User: An arginine on one of the target's helices, with a methionine and a phenylalanine close by, marks the site I'm studying. The target is a KANL3/Tex30 alpha/beta hydrolase-like domain-containing protein from Bacillota, possibly just one domain of it, and the binder is a nanobody.

Target sequence: MKLAVFFPGIGYHCDKPLLYYSRKLVQEYGYEKIVTLNYTYDGKNLRGNEEKMRQAFDSLYIQAENSLKEIAFDQYEQILFISKSIGTIIASAYAKAQRIPCRHILYTPLKETYAFGHEAAVAFIGNSDPWSDVKKVADLSEKQNVKIHIYEGANHSLETKSVRDNLDILKDVMEKTSRYMEESKYERY

Starting nanobody: QVQLQESGGGLVQAGDSLRLSCAASGRTESIHAMGWFRQAPGKEREFVAGIEYIDDSTHYADFVKGRFTISRDNVKNTVYLQMNSLKPEDTAVYYCAAFGIPIFSIRAEDYDYWGQGTQVTVSS

How do they meet?

Reply: The structures are models, so every effect on binding is a prediction rather than a measurement. Numbering is sequential along each chain, with no antibody scheme. The binder's CDR3 lies against that arginine, target R54, and its surroundings, while CDR2 reaches target K111, Y114, A115, K136 and L140. The site is largely helical. Each mutant is a change to the binder, compared with the incumbent, the best design so far.

User: In CDR3, I103 packs against target M53, R54 and F57. Does I103L help, hurt or do neither?

Reply: It is predicted to be neutral, so the starting design stays. Leucine keeps those contacts, reaches target E112 and makes a backbone hydrogen bond to R54. A similarly sized hydrophobic side chain apparently does the same job.

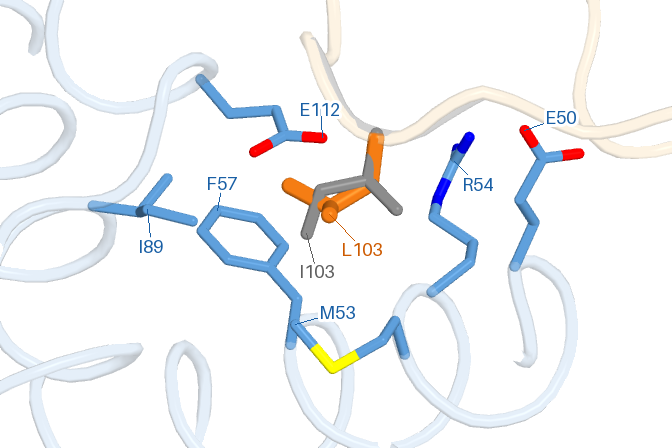
I103L near target M53, R54, F57 and E112, with the old side chain gray, the new one orange and target residues blue. Throughout, dashed lines are the polar contacts of just the one model drawn; the text goes by what most predictions agree on, which may be fewer bonds.

User: Its neighbor P102 rests on target E112 and F116. Is P102E a better binder than the incumbent?

Reply: No, it is predicted to be far poorer, with no reliable binding arrangement. Glutamate would bring a negative charge beside target E112 and remove proline's restraint on the loop; either could be costly.

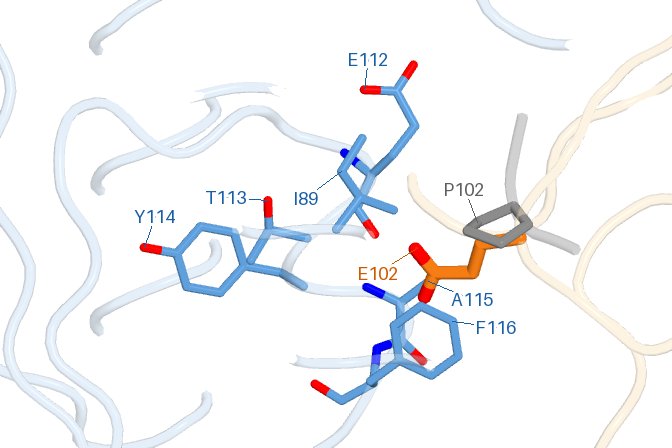
P102E, overlaid on the earlier pose, near target E112, A115 and F116.

User: I103 lies on target M53, R54 and F57, while S105 only grazes R54. How would I103V/S105D change engagement?

Reply: It greatly weakens modeled engagement, leaving the binder's placement uncertain. Valine may underfill the hydrophobic patch, or aspartate may sit badly near target E50. The pair doesn't separate these possibilities.

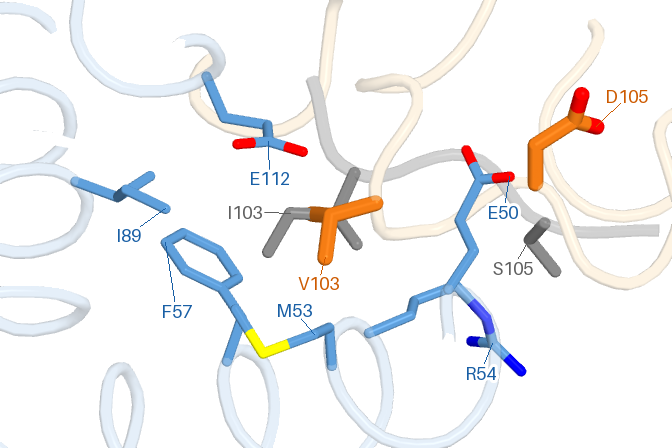
I103V/S105D near target E50, M53, R54 and F57.

User: Both I101 and I103 touch target R54 and F57, and I103 also touches M53. What is the expected outcome of I101M/I103G?

Reply: Probably much diminished binding, and no convincing pose emerges. Glycine removes a packing side chain and loosens the backbone, a plausible cause, though methionine may contribute.

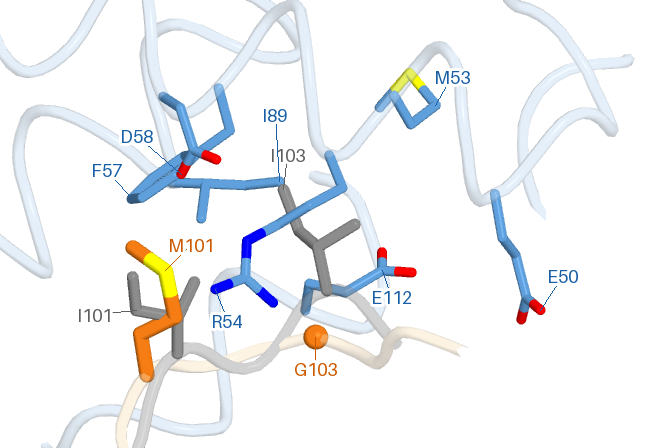
I101M/I103G, overlaid on the earlier pose, near target M53, R54 and F57.

User: I106, also in CDR3, has no consistent target contact. Would I106R bind less well than the incumbent?

Reply: No, it is predicted to bind better, and it becomes the incumbent. Arginine forms a salt bridge with target E50, which probably makes an idle position useful. Two like-charge encounters also disappear: binder E52 with target E50, and binder R27 with target R99.

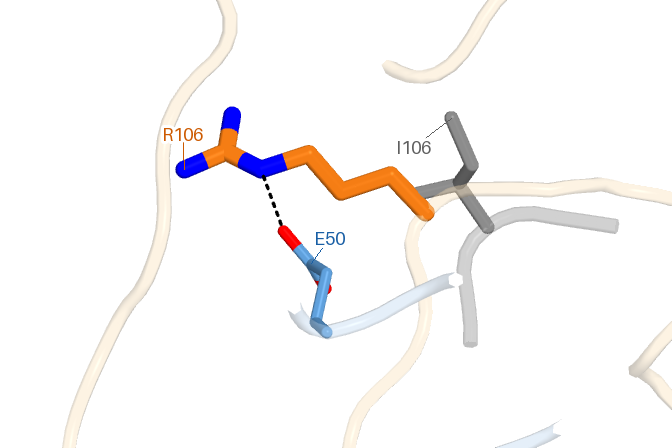
I106R beside target E50.

User: Binder F99 brushes target R54, and P102 now packs on target E112, A115 and F116. Suppose F99N/P102F is introduced. What happens?

Reply: Binding would probably weaken sharply. N99 still only skims R54. The new ring adds contacts with target F57 and I89, and binder D110 gains a salt bridge to R54. However, binder H32 loses target A115, and binder I101 loses target F57. The ring may displace its neighbors, but neither mutation is tested alone.

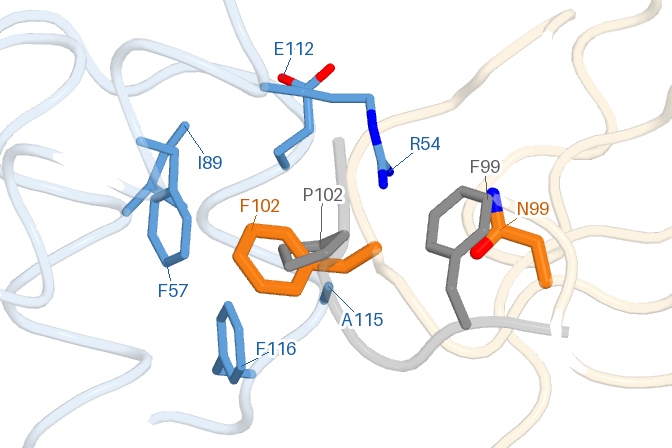
F99N/P102F near target R54, F57, I89 and F116.

User: In CDR2, D55 forms salt bridges with target K111 and K136, both of which S57 just brushes. How do you rate D55I/S57P?

Reply: It is predicted to hurt badly, and the models settle on no clear complex. Isoleucine cannot pair with the lysines, and proline may distort the loop.

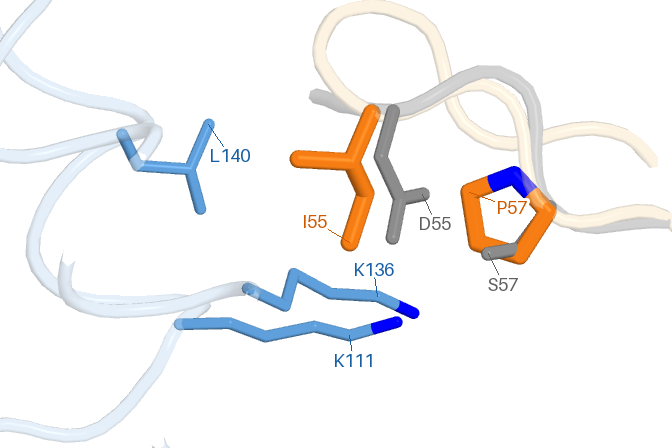
D55I/S57P, overlaid on the earlier pose, near target K111 and K136.

User: S105 makes only glancing contact with target R54. Does S105V give a better binder?

Reply: No, a far poorer one in the predictions, without a trustworthy pose. The contacts don't explain this. Perhaps the loop's shape depends on a small serine here, which would also fit the result for I103V/S105D.

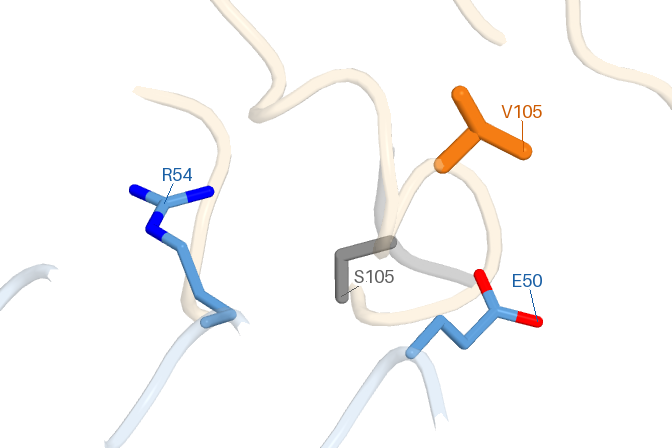
S105V, overlaid on the earlier pose, near target E50 and R54.

User: Binder I54 sits against target Y114, A115 and L140. What does I54W do to engagement?

Reply: Predicted engagement falls steeply, and the binding position is unresolved. Tryptophan is hydrophobic too, but probably too bulky for this spot.

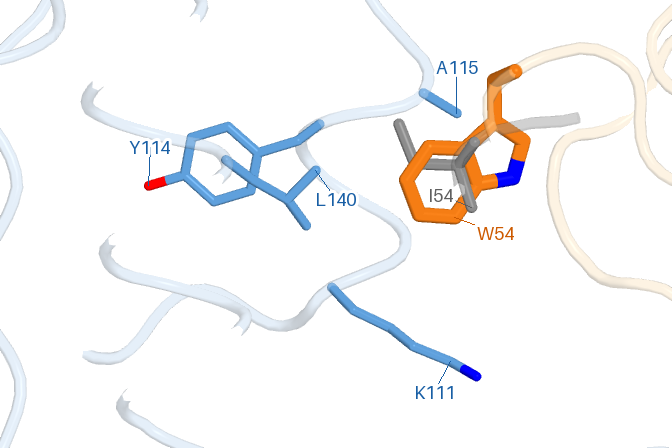
I54W near target Y114, A115 and L140.

User: Take the same I54, on target Y114, A115 and L140, together with G100, which has no steady contact. What should I expect from I54V/G100V?

Reply: Probably unchanged binding, so the incumbent stays. V54 keeps all three partners, and V100 finds none. Binder H32 picks up target F116, and binder P102 picks up target F57, without a net benefit. Valine seems large enough at position 54.

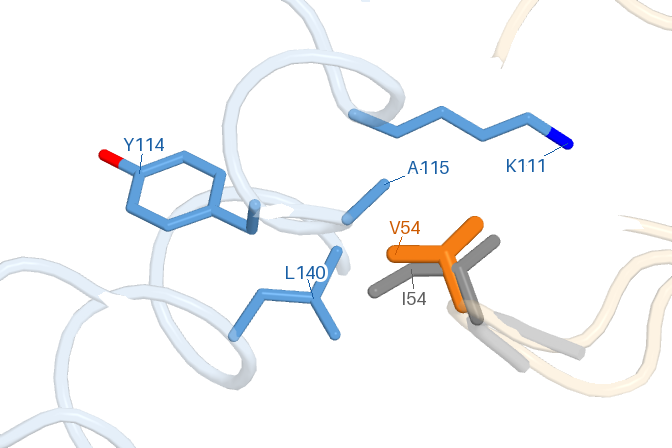
I54V near target Y114, A115 and L140.

User: D55 pairs with target K111 and K136, and I101 packs on target R54 and F57. Would D55T/I101V bind less well?

Reply: Yes, much less well by prediction, with no dependable placement. Threonine is polar but lacks the charge the lysines presumably favor. Valine's share is unknown.

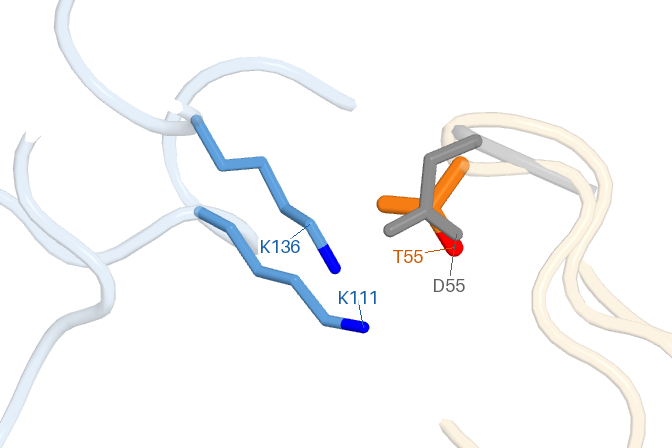
D55T, overlaid on the earlier pose, near target K111 and K136.

User: Suppose only D55, with its bridges to target K111 and K136, is changed. What happens with D55G?

Reply: Binding would probably weaken greatly, again without a well-defined complex. This isolates position 55. Glycine also adds flexibility, but all three replacements remove the negative charge, suggesting that the salt bridges anchor CDR2.

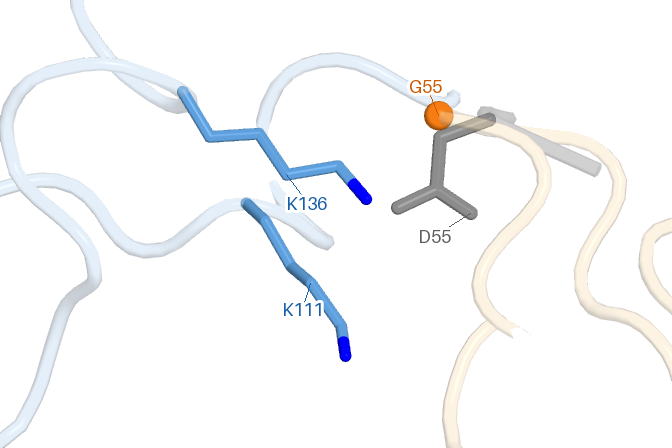
D55G near target K111 and K136.

User: Binder E52 bridges to target K111 but lies near the like-charged target E112. Is E52Y helpful, harmful or neutral?

Reply: Very harmful, the models say. Tyrosine hardly touches either residue, and binder I54 loses target Y114 and L140, although binder P102 gains target F57 and I89. The salt bridge seems worth more than relief from the repulsion, perhaps because it holds CDR2 in place.

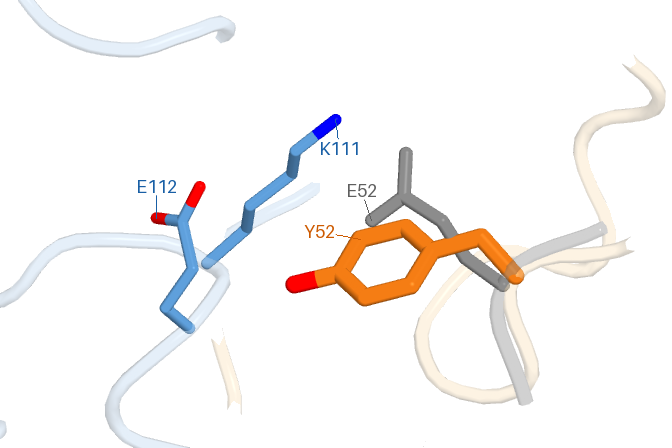
E52Y near target K111 and E112.

User: Binder F99 has just a light contact with target R54. Is F99K the better binder?

Reply: No, it is predicted to be far poorer. Lysine puts a positive charge near R54 with no compensating salt bridge to the target, so repulsion is a likely cause.

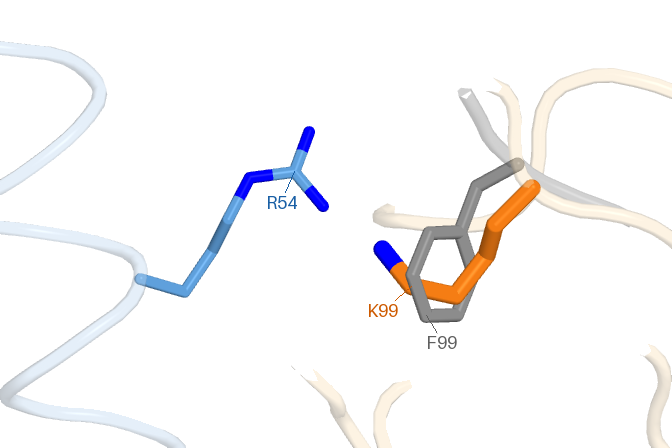
F99K beside target R54.

User: D110, in CDR3, packs on target R54 and lies near the like-charged target D58. How would D110R affect engagement?

Reply: It strengthens predicted engagement and joins I106R in the incumbent. Arginine still packs on R54 and forms salt bridges with target E51 and D58. It too brings positive charge near R54, but here two acidic partners apparently outweigh that cost.

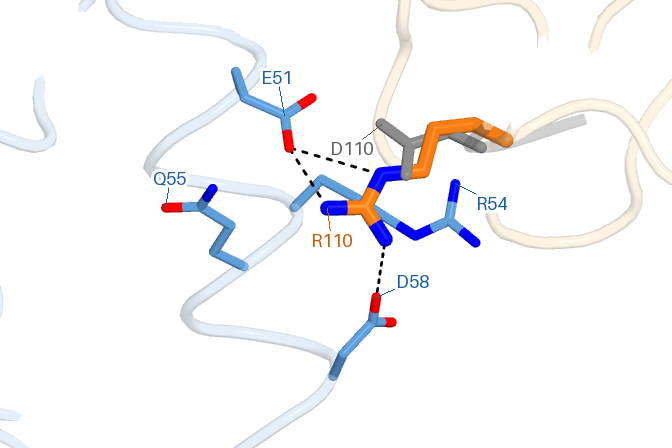
D110R among target E51, R54 and D58.

User: Binder I54 contacts target Y114, A115 and L140, and binder F99 skims target R54. What is the expected outcome of I54V/F99Q?

Reply: Probably improved binding, and both mutations carry forward. V54 keeps its partners and adds target K111, while Q99 has no steady target contact. Binder H32 gains target F116, and binder R110 gains a backbone hydrogen bond to R54. Uncharged glutamine may let neighboring residues settle. Still, neither mutation earns the credit alone, since the earlier I54V mutant has a different partner mutation and background.

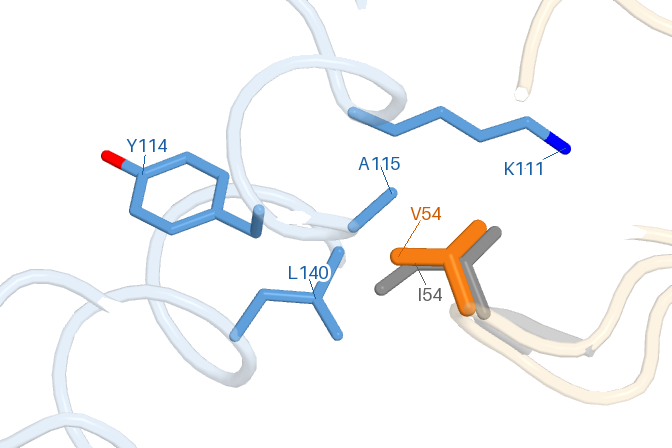
I54V near target K111, Y114, A115 and L140.

User: I101 lies against target R54 and F57. Would I101T bind less well than the incumbent?

Reply: No, it is expected to bind about as well, and isoleucine stays. Threonine keeps both contacts and adds a hydrogen bond to R54, which may offset its smaller hydrophobic surface.

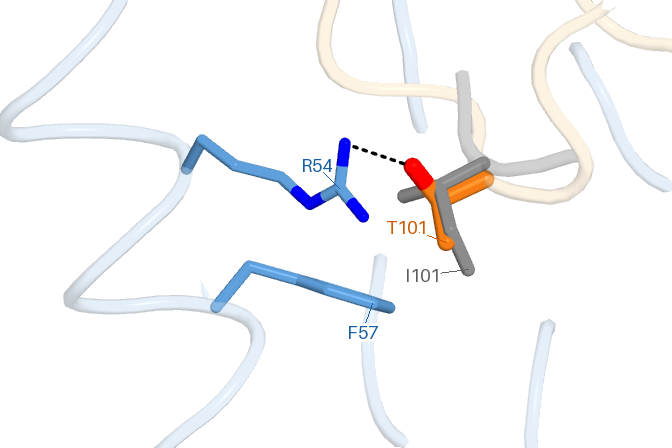
I101T beside target R54 and F57.

User: Suppose that same I101, on target R54 and F57, is changed by I101Y. What happens to binding?

Reply: It would probably weaken, so the incumbent stands. Tyrosine touches both residues, but binder P102 loses target A115, and binder R110 loses its backbone hydrogen bond to R54. The larger ring plausibly pushes the loop out of position.

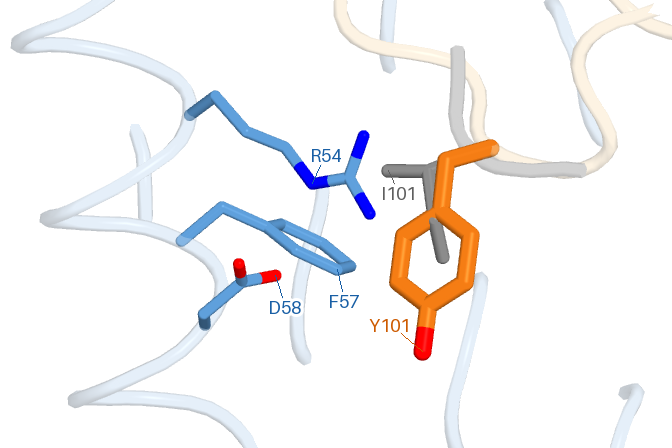
I101Y near target R54, F57 and D58.

User: Which design is best overall?

Reply: The one carrying I54V/F99Q/I106R/D110R. It is predicted to bind far better than the starting nanobody, with a confidently modeled interface.

Final sequence: QVQLQESGGGLVQAGDSLRLSCAASGRTESIHAMGWFRQAPGKEREFVAGIEYVDDSTHYADFVKGRFTISRDNVKNTVYLQMNSLKPEDTAVYYCAAQGIPIFSRRAERYDYWGQGTQVTVSS

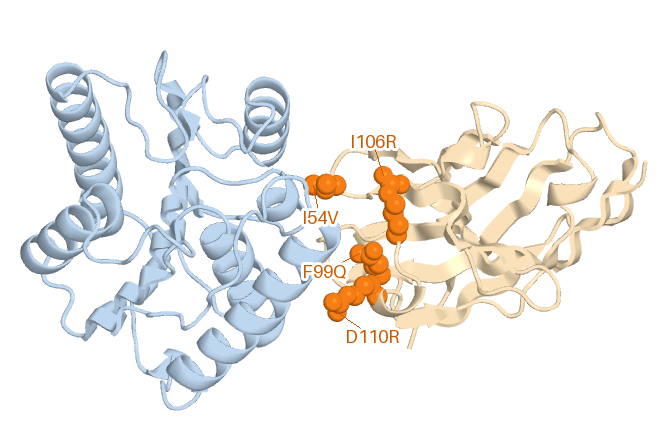
The whole final complex, with the target pale blue, the binder pale orange and side chains that differ from the start as orange spheres.

User: What does this target want from a binder?

Reply: The predictions favor a close-fitting hydrophobic center with matched charges on either side. In the center, binder I101, P102 and I103 cover target M53, R54, F57, I89, E112, A115 and F116. Position 101 suits isoleucine or threonine, 103 suits isoleucine or leucine, and 102 is best left as proline. Binder H32 adds packing on target A115 and F116.

On the acidic side, the models favor arginines: binder R106 pairs with target E50, and R110 with target E51 and D58. The original R107 also bridges to E51. On the basic side, they favor binder E52 and D55 facing target K111, with D55 also reaching K136. Between those acids, a modest hydrophobic residue at binder position 54, valine or isoleucine, fits target Y114, A115 and L140.

The predictions argue against removing either of those CDR2 acids, placing large rings at binder positions 54 or 101, putting glutamate at 102 or lysine at 99, and replacing S105 despite its slight contact. Near target R54, added positive charge is favored only where it also finds acidic partners.